Side-chain substitutions in a minibinder against an ApeA N-terminal domain-containing protein

The surface covered by the starting binder was a largely helical, hydrophobic patch, bordered by charged residues, on an ApeA N-terminal domain-containing protein from Bacteroidota. All structures and binding effects described here were computed, not measured.

Target sequence: MIEWINEKFGTEFTEEQLINVKDFSLLWNIFENLVCGNRCNVNRLDERLNPIEFQIADFQENFEYFQNRYTENGTTNVRFEHLNFRNGDRKEFVSNVLLGNENVTSAKVLALTIIVFRFRNNLFHGLKDFMQIDQQEENFRNANQVLKTILTHY

Starting binder sequence: QSEIEEAKELIEELIERGNPSAAYEGAFLLLVAEDNDAAIRMAKSRLRRAVENPDDDDDDDDDFDPSIA

This is the structural model for those sequences.
């Protein structure tokens, strides 16, 4: 399969490069089915996650990773813009949480989940830059940890 | 195995029609599905939908956002 894809699309994927992306794709499909059901969007995620009593300690490393990645000097950076938020994706909410203006655990978990949702959308609709994502391994490792932590409640 | 070959044919059709984005999405779903029959059928279903409805945007349905409308 990987050789066929590489030949058809002119990519140079290796099995090692695809481990985290394959894990992410599987975990997202499980998450979407168990958490969202038929449809997954930010409003649905908020509705489904809000009643769950999360422990922030279970997400702390992932929150710090994305906070460091998307903010600098008290503002969001260009990487935050590359999440390509759409209407209804609550960009300002995520920004406020990452900047420390909102600190409630449920808000932090929702913000993390929205970032992971943007990863899924960007991966499956913007693959032209995939060969240049040598720094994406940590993104998907952290996203996978967020998804796994949430799924322990389901 | 016939599900995988059908999905490959749909991918090639999407490329021929000038929709490489949908073909690329389907190719990744097949790569992730490996030997899982249900995941393979899901990948084929998405590919067939993209061939049959070239103007639809699956993200808009998932987001409840009518940005294309």
């Amino acid at each position: 399969m990987i050789e066929w894809i590489n030949e058809k699309f002119g990519t140079e994927f290796t099995e090692e490069q695809l481990i985290n992306v394959k894990d992410f794709s599987l975990l997202w499909n499980i998450f979407e089915n168990l958490v969202c059901g038929n449809r997954c969007n930010v409003n649905r995620l908020d509705e489904r996650l809000n009643p769950i009593e999360f422990q922030i300690a279970d997400f702390q490393e992932n929150f710090e990773y994305f906070q460091n990645r998307y903010t600098e000097n008290g503002t969001t950076n260009v990487r935050f813009e590359h999440l390509n938020f759409r209407n209804g994706d609550r960009k300002e909410f995520v920004s406020n949480v990452l900047l420390g203006n909102e600190n409630v655990t449920s808000a932090k978990v929702l913000a993390l989940t929205i970032i992971v949702f943007r990863f899924r959308n960007n991966l499956f609709h913007g693959l032209k830059d995939f060969m240049q994502i040598d720094q994406q391994e940590e993104n998907f490792r952290n996203a996978n940890q967020v998804l796994k932590t949430i799924l322990t409640h389901y | 195995q016939s599900e995988i070959e059908e999905a490959k044919e749909l991918i090639e059709e999407l490329i021929e029609r000038g929709n490489p984005s949908a073909a690329y999405e389907g190719a990744f779903l097949l790569l992730v599905a490996e030997d899982n029959d249900a995941a393979i059928r899901m990948a084929k279903s998405r590919l067939r939908r993209a061939v049959e409805n070239p103007d639809d945007d699956d993200d808009d349905d998932d987001d409840f956002d009518p940005s294309i409308a």

The first helix of the 69-residue binder lay against target Trp4, Lys8 and Phe9, while the second extended from target Met1 to Phe124 and Leu127. Each candidate was made from, and compared with, the parent sequence, meaning the best design up to that point.

1. Changing aspartate 63 to histidine and phenylalanine 64 to asparagine gave a binder predicted to be about as effective as the parent sequence, which was retained. Both positions lay in the binder's tail. Asp63 had only grazed target Arg86 and Asn121, and Phe64 and both replacements lacked stable contacts, so there was probably little to lose.

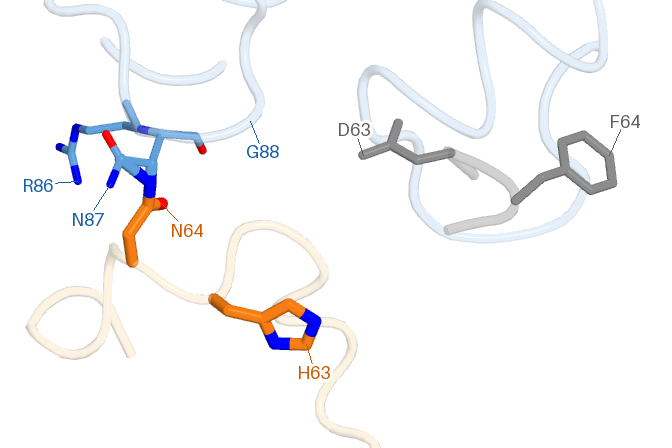
Aspartate 63 to histidine and phenylalanine 64 to asparagine near target Arg86, Asn87 and Gly88, with old side chains gray (overlaid on the new pose), new ones orange and target residues blue. Only one of the repeated predictions is pictured each time, with dashes for its possible hydrogen bonds; some don't hold up in repeat predictions, and the text doesn't count them.

2. With alanine 23 to asparagine and aspartate 63 to valine, predicted binding was down. The candidate could not be placed reliably on the target. Ala23, in the second helix, had rested against target Phe9, where a larger, polar amide may have fitted poorly, although the tail substitution could also have contributed.

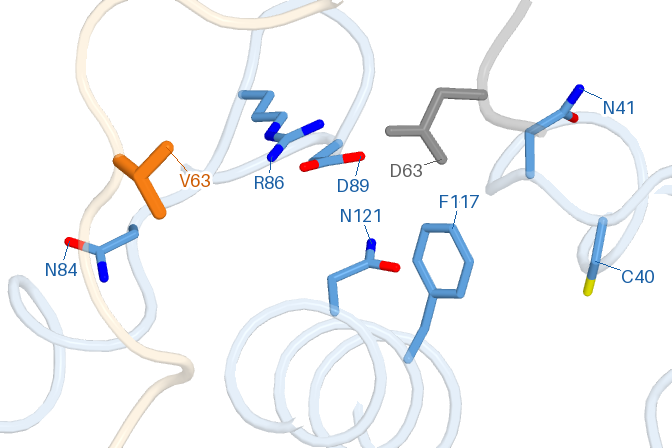
Aspartate 63 to valine, overlaid on the earlier pose near target Arg86, Phe117 and Asn121.

3. On changing isoleucine 15 to valine and leucine 29 to isoleucine, predicted binding went down, and the modeled arrangement became uncertain. Ile15, in the first helix, had contacted target Lys8 and Phe9, and Leu29, in the second, target Phe124. Shortening one side chain or moving the branch of the other may have loosened this packing.

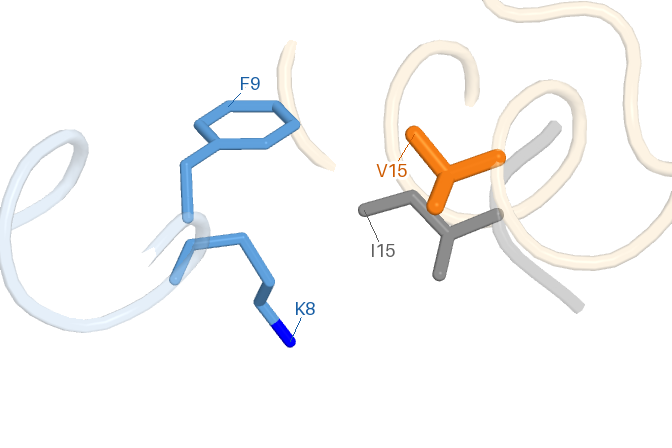
Isoleucine 15 to valine, overlaid on the earlier pose beside target Lys8 and Phe9.

4. Glutamate 12 to tyrosine with phenylalanine 64 to tyrosine appeared to impair predicted binding. No dependable complex emerged. Glu12, in the first helix, had formed a salt bridge with target Lys8 that neutral tyrosine could not reproduce, making it a likelier cause than the unengaged position 64.

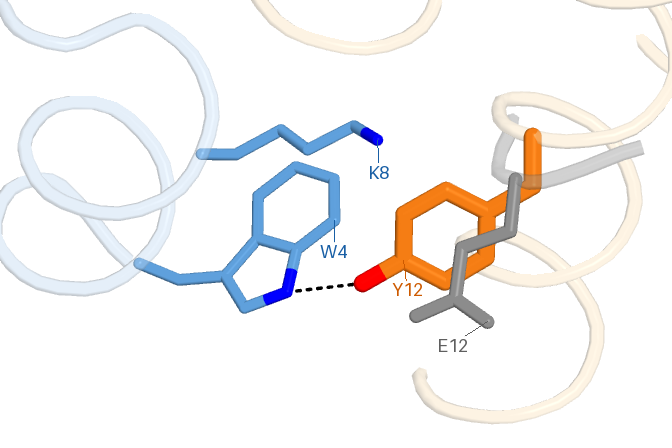
Glutamate 12 to tyrosine beside target Trp4 and Lys8.

5. Phenylalanine 28 to histidine with leucine 29 to isoleucine was predicted to reduce affinity. Phe28, in the second helix, had nestled among target Phe13, Leu18, Val21, Phe124 and Leu127. A smaller, polar ring would plausibly suit that pocket poorly, but the candidate's placement was uncertain and the two effects were not separated.

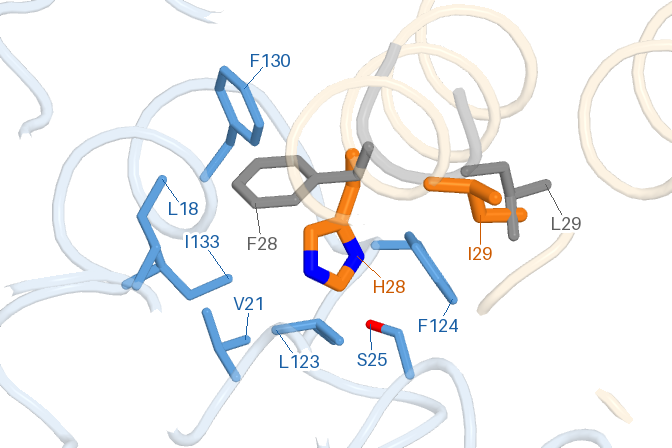
Phenylalanine 28 to histidine and leucine 29 to isoleucine near target Leu18, Val21, Ser25 and Phe124.

6. Bearing leucine 31 to proline and aspartate 59 to asparagine, the binder was expected to bind less strongly. Its position on the target was unresolved. Leu31 had contacted target Met1, Ile2, Ile5, Leu18 and Lys22, and proline could both remove that packing and distort the second helix. The tail's hydrogen bond from Asp59 to target His125 may also have suffered.

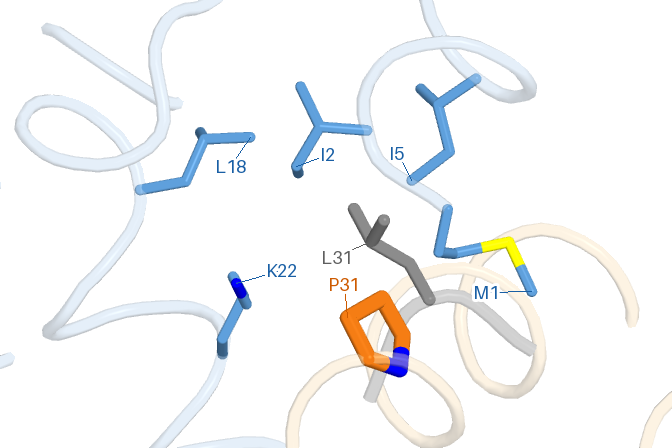
Leucine 31 to proline among target Met1, Ile2, Ile5, Leu18 and Lys22.

7. Changing tyrosine 24 to leucine and aspartate 59 to glutamate gave a far stronger predicted binder, which became the parent sequence. Leu24, in the second helix, kept tyrosine's contacts with target Phe9 and Leu127 and added Phe124, while Glu59 lost the hydrogen bond to target His125. The binder shifted, with Glu25 hydrogen bonding to target Asn29 and Leu29 meeting target Ser25 and Leu26. The smaller, nonpolar leucine may have allowed better seating, although neither substitution was tested alone.

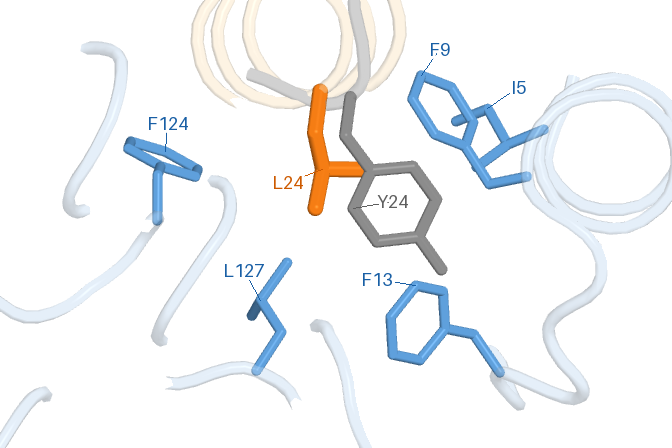
Tyrosine 24 to leucine near target Phe9, Phe124 and Leu127, with the old binder overlaid on the new pose.

8. With leucine 29 to isoleucine and alanine 69 to glutamine, predicted binding was up, and both were carried forward. Ile29 preserved contacts with target Ser25, Leu26 and Asn29. The terminal alanine had made a backbone hydrogen bond to target Arg79, whereas glutamine hydrogen bonded to target Arg69, Tyr70, Asn122 and Gln136 and lay against His82 and Phe119. Either substitution could have helped, and the earlier setbacks with Ile29 may have reflected its accompanying substitutions or the former pose.

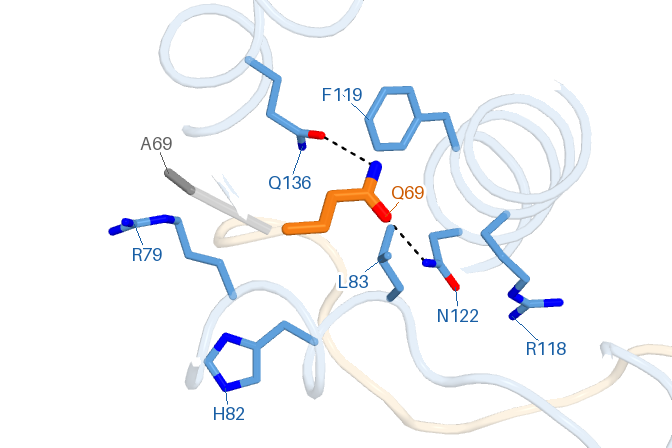
Alanine 69 to glutamine near target Arg79, His82, Asn122 and Gln136, with the old binder overlaid on the new pose.

9. On changing serine 21 to lysine and phenylalanine 64 to leucine, predicted binding fell sharply. Ser21, in the second helix, had hydrogen bonded to the backbone of target Phe124 and touched Leu127, and Phe64 had contacted target Asn84. Neither replacement held a contact, and the binder shifted, losing the bond from Glu25 to target Asn29. Lysine was probably too long to substitute for serine's close backbone interaction.

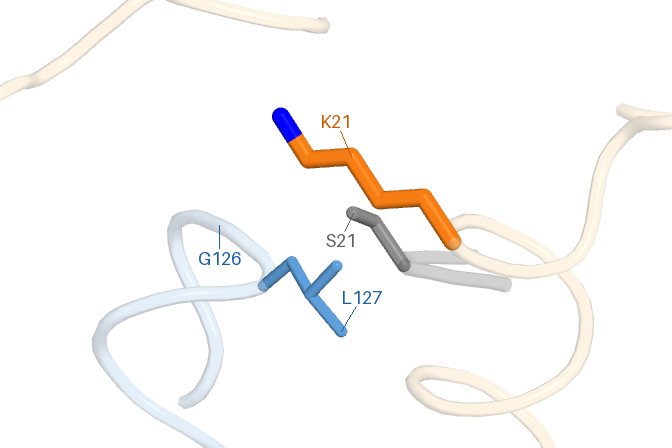
Serine 21 to lysine near target Gly126 and Leu127, with the old binder overlaid on the new pose.

10. Valine 32 to alanine appeared to improve predicted binding and entered the parent sequence. Alanine retained the contacts with target Lys22 and Leu26, while neighboring Leu31 gained target Leu18. Its smaller size and greater helix propensity may have let the second helix settle more comfortably.

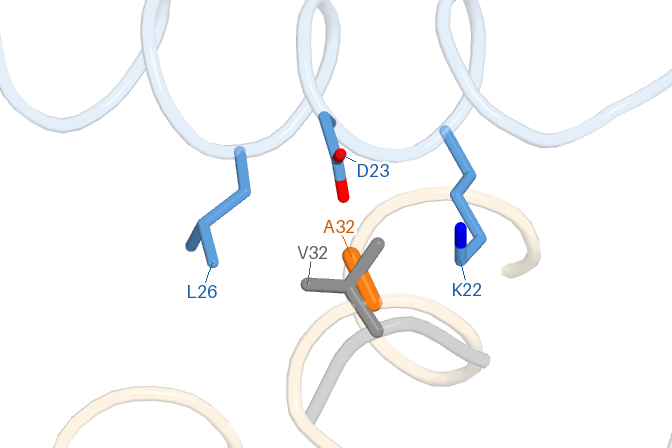
Valine 32 to alanine facing target Lys22, Asp23 and Leu26.

11. Proline 20 to isoleucine with leucine 24 to methionine was predicted to be roughly neutral for affinity and was not retained. Ile20 firmed up proline's marginal contact with target Phe9, and Met24 added target Phe13 and Phe124 to Phe9 and Phe130. This aromatic patch seemed to tolerate the extra hydrophobic contact without rewarding it.

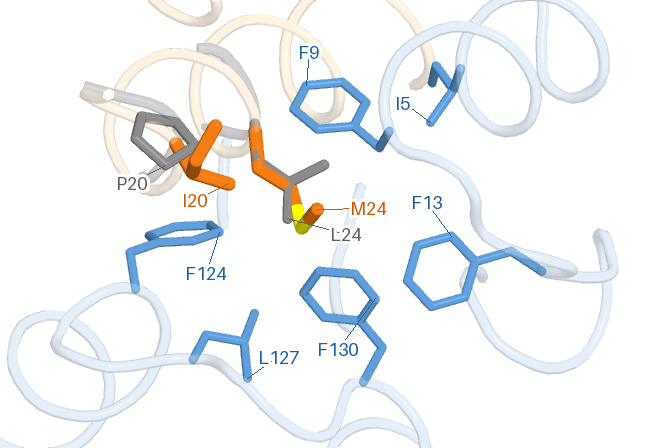
Leucine 24 to methionine and proline 20 to isoleucine near target Phe9, Phe13, Phe124 and Phe130.

12. Bearing phenylalanine 64 to tyrosine, the binder was expected to bind with essentially unchanged strength, and the parent sequence stood. Tyrosine reached target Asn122, whereas phenylalanine had no persistent partner. This tolerance suggested that position 12 had caused the loss in candidate 4, although the parent sequence had since changed.

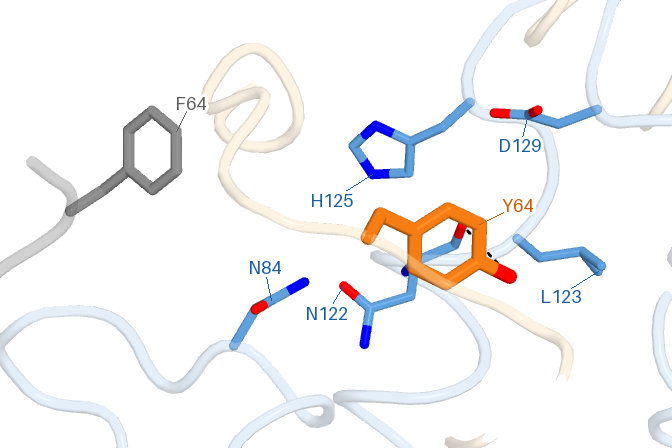
Phenylalanine 64 to tyrosine near target Asn84, Asn122 and His125, with the old binder overlaid on the new pose.

13. Changing isoleucine 11 to glutamate and leucine 31 to lysine gave a far weaker predicted binder. No reliable binding arrangement was found. Ile11, in the first helix, had covered target Trp4 and Phe9, and Leu31 the patch around target Ile2, Ile5 and Leu18. Burying a charge at either site would probably be costly.

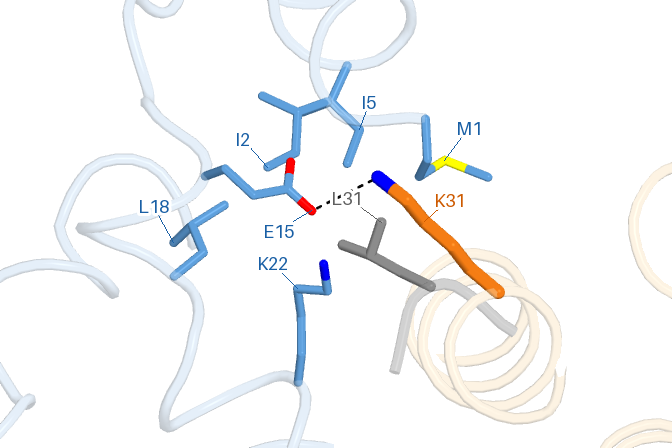
Leucine 31 to lysine near target Ile2, Ile5, Leu18 and Lys22.

14. With alanine 33 to leucine and aspartate 65 to serine, predicted binding was down substantially. Ala33, in the second helix, had only brushed target Leu26. Leucine packed against it, but binder Ala39 lost that same partner, and Ala27 and Lys8 lost target Phe9 and Met1, respectively. Since tail position 65 was unengaged before and after, crowding by leucine seemed the likelier explanation.

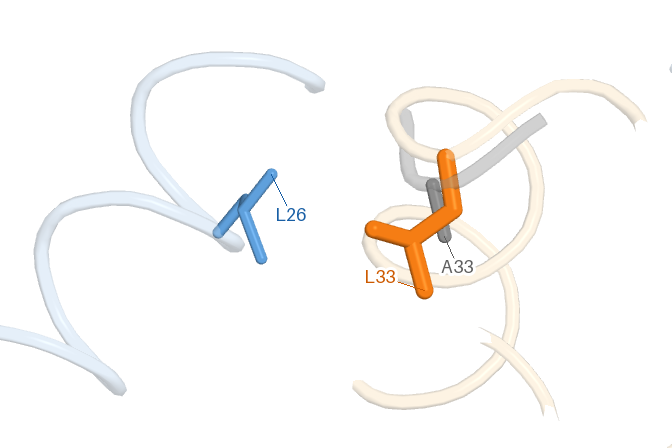
Alanine 33 to leucine beside target Leu26.

15. On changing glutamate 12 to alanine and glutamate 25 to threonine, predicted binding went down. Ala12 gave up the salt bridge with target Lys8 and the packing against Trp4. Thr25 touched target Phe124 but lost glutamate's hydrogen bond to target Asn29 and salt bridge with Arg120. At least one of these carboxylates therefore probably mattered.

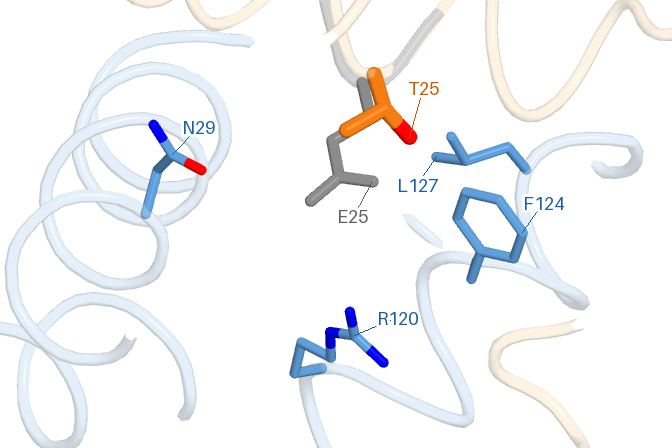
Glutamate 25 to threonine near target Asn29, Arg120 and Phe124.

16. Alanine 32 to glycine with aspartate 65 to glycine appeared to have little effect on predicted binding and was not adopted. Gly32 scarcely reached target Lys22 and Leu26, and position 65 remained unengaged. Binder Arg46, in the third helix, gained polar bonds to target Asn29 and Glu32, perhaps offsetting lost packing and the bond Glu25 no longer made to Asn29.

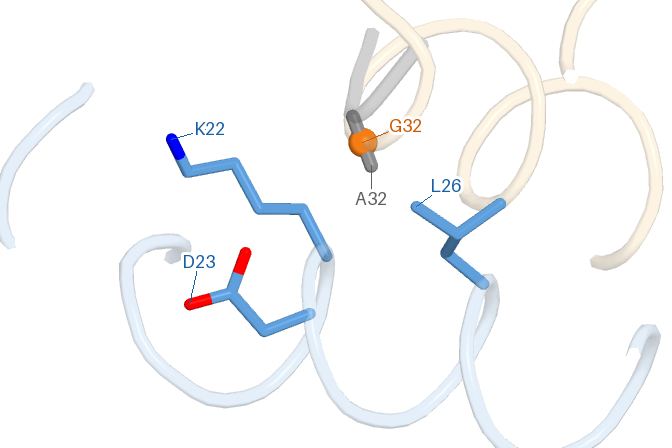
Alanine 32 to glycine facing target Lys22, Asp23 and Leu26.

17. Phenylalanine 28 to tryptophan was predicted to reduce affinity. Tryptophan kept most of the pocket contacts and added target Leu123 and Phe124, but lost Ile133, while binder Leu31 lost target Ile2. The larger ring may have overfilled the pocket.

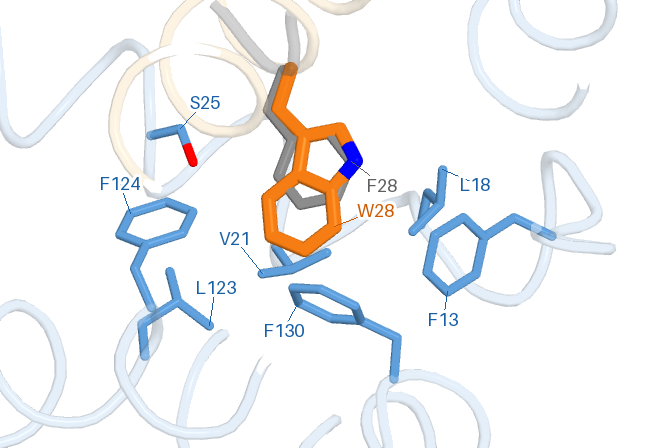
Phenylalanine 28 to tryptophan among target Phe13, Leu18, Val21, Leu123, Phe124 and Phe130.

The best design was candidate 10, which combined tyrosine 24 to leucine, leucine 29 to isoleucine, valine 32 to alanine, aspartate 59 to glutamate and alanine 69 to glutamine. It was predicted to bind far better than the starting design, with a confidently modeled interface.

Final binder sequence: QSEIEEAKELIEELIERGNPSAALEGAFILLAAEDNDAAIRMAKSRLRRAVENPDDDDEDDDDFDPSIQ

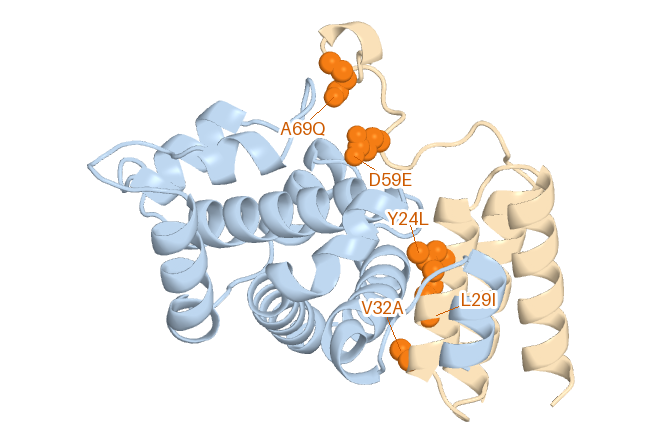
The final complex, with the target pale blue, the binder pale orange and side chains differing from the start as orange spheres.

The predictions favored a closely fitted hydrophobic core. Binder Phe28 suited the pocket formed by target Phe13, Leu18, Val21 and Phe130, flanked by Leu31 against target Ile2 and Ile5, and by Ile11, Ile15 and Ala23 against target Phe9. Leucine or methionine served at position 24, and isoleucine at 29. Small residues were favored facing target Leu26, with alanine at both 32 and 33.

Around this core, the models favored Ser21 for the backbone of target Phe124, Glu12 for target Lys8, and Glu25 for target Asn29 and Arg120. The tail offered less certain guidance: Glu59 ultimately paired with target Arg86 and Arg118, but the contacts of Gln69 did not persist. The predictions argued against charge or proline in the core, added bulk at positions 21, 28 and 33, and removal of the helical glutamates at 12 and 25, although most of these inferences rested on paired substitutions.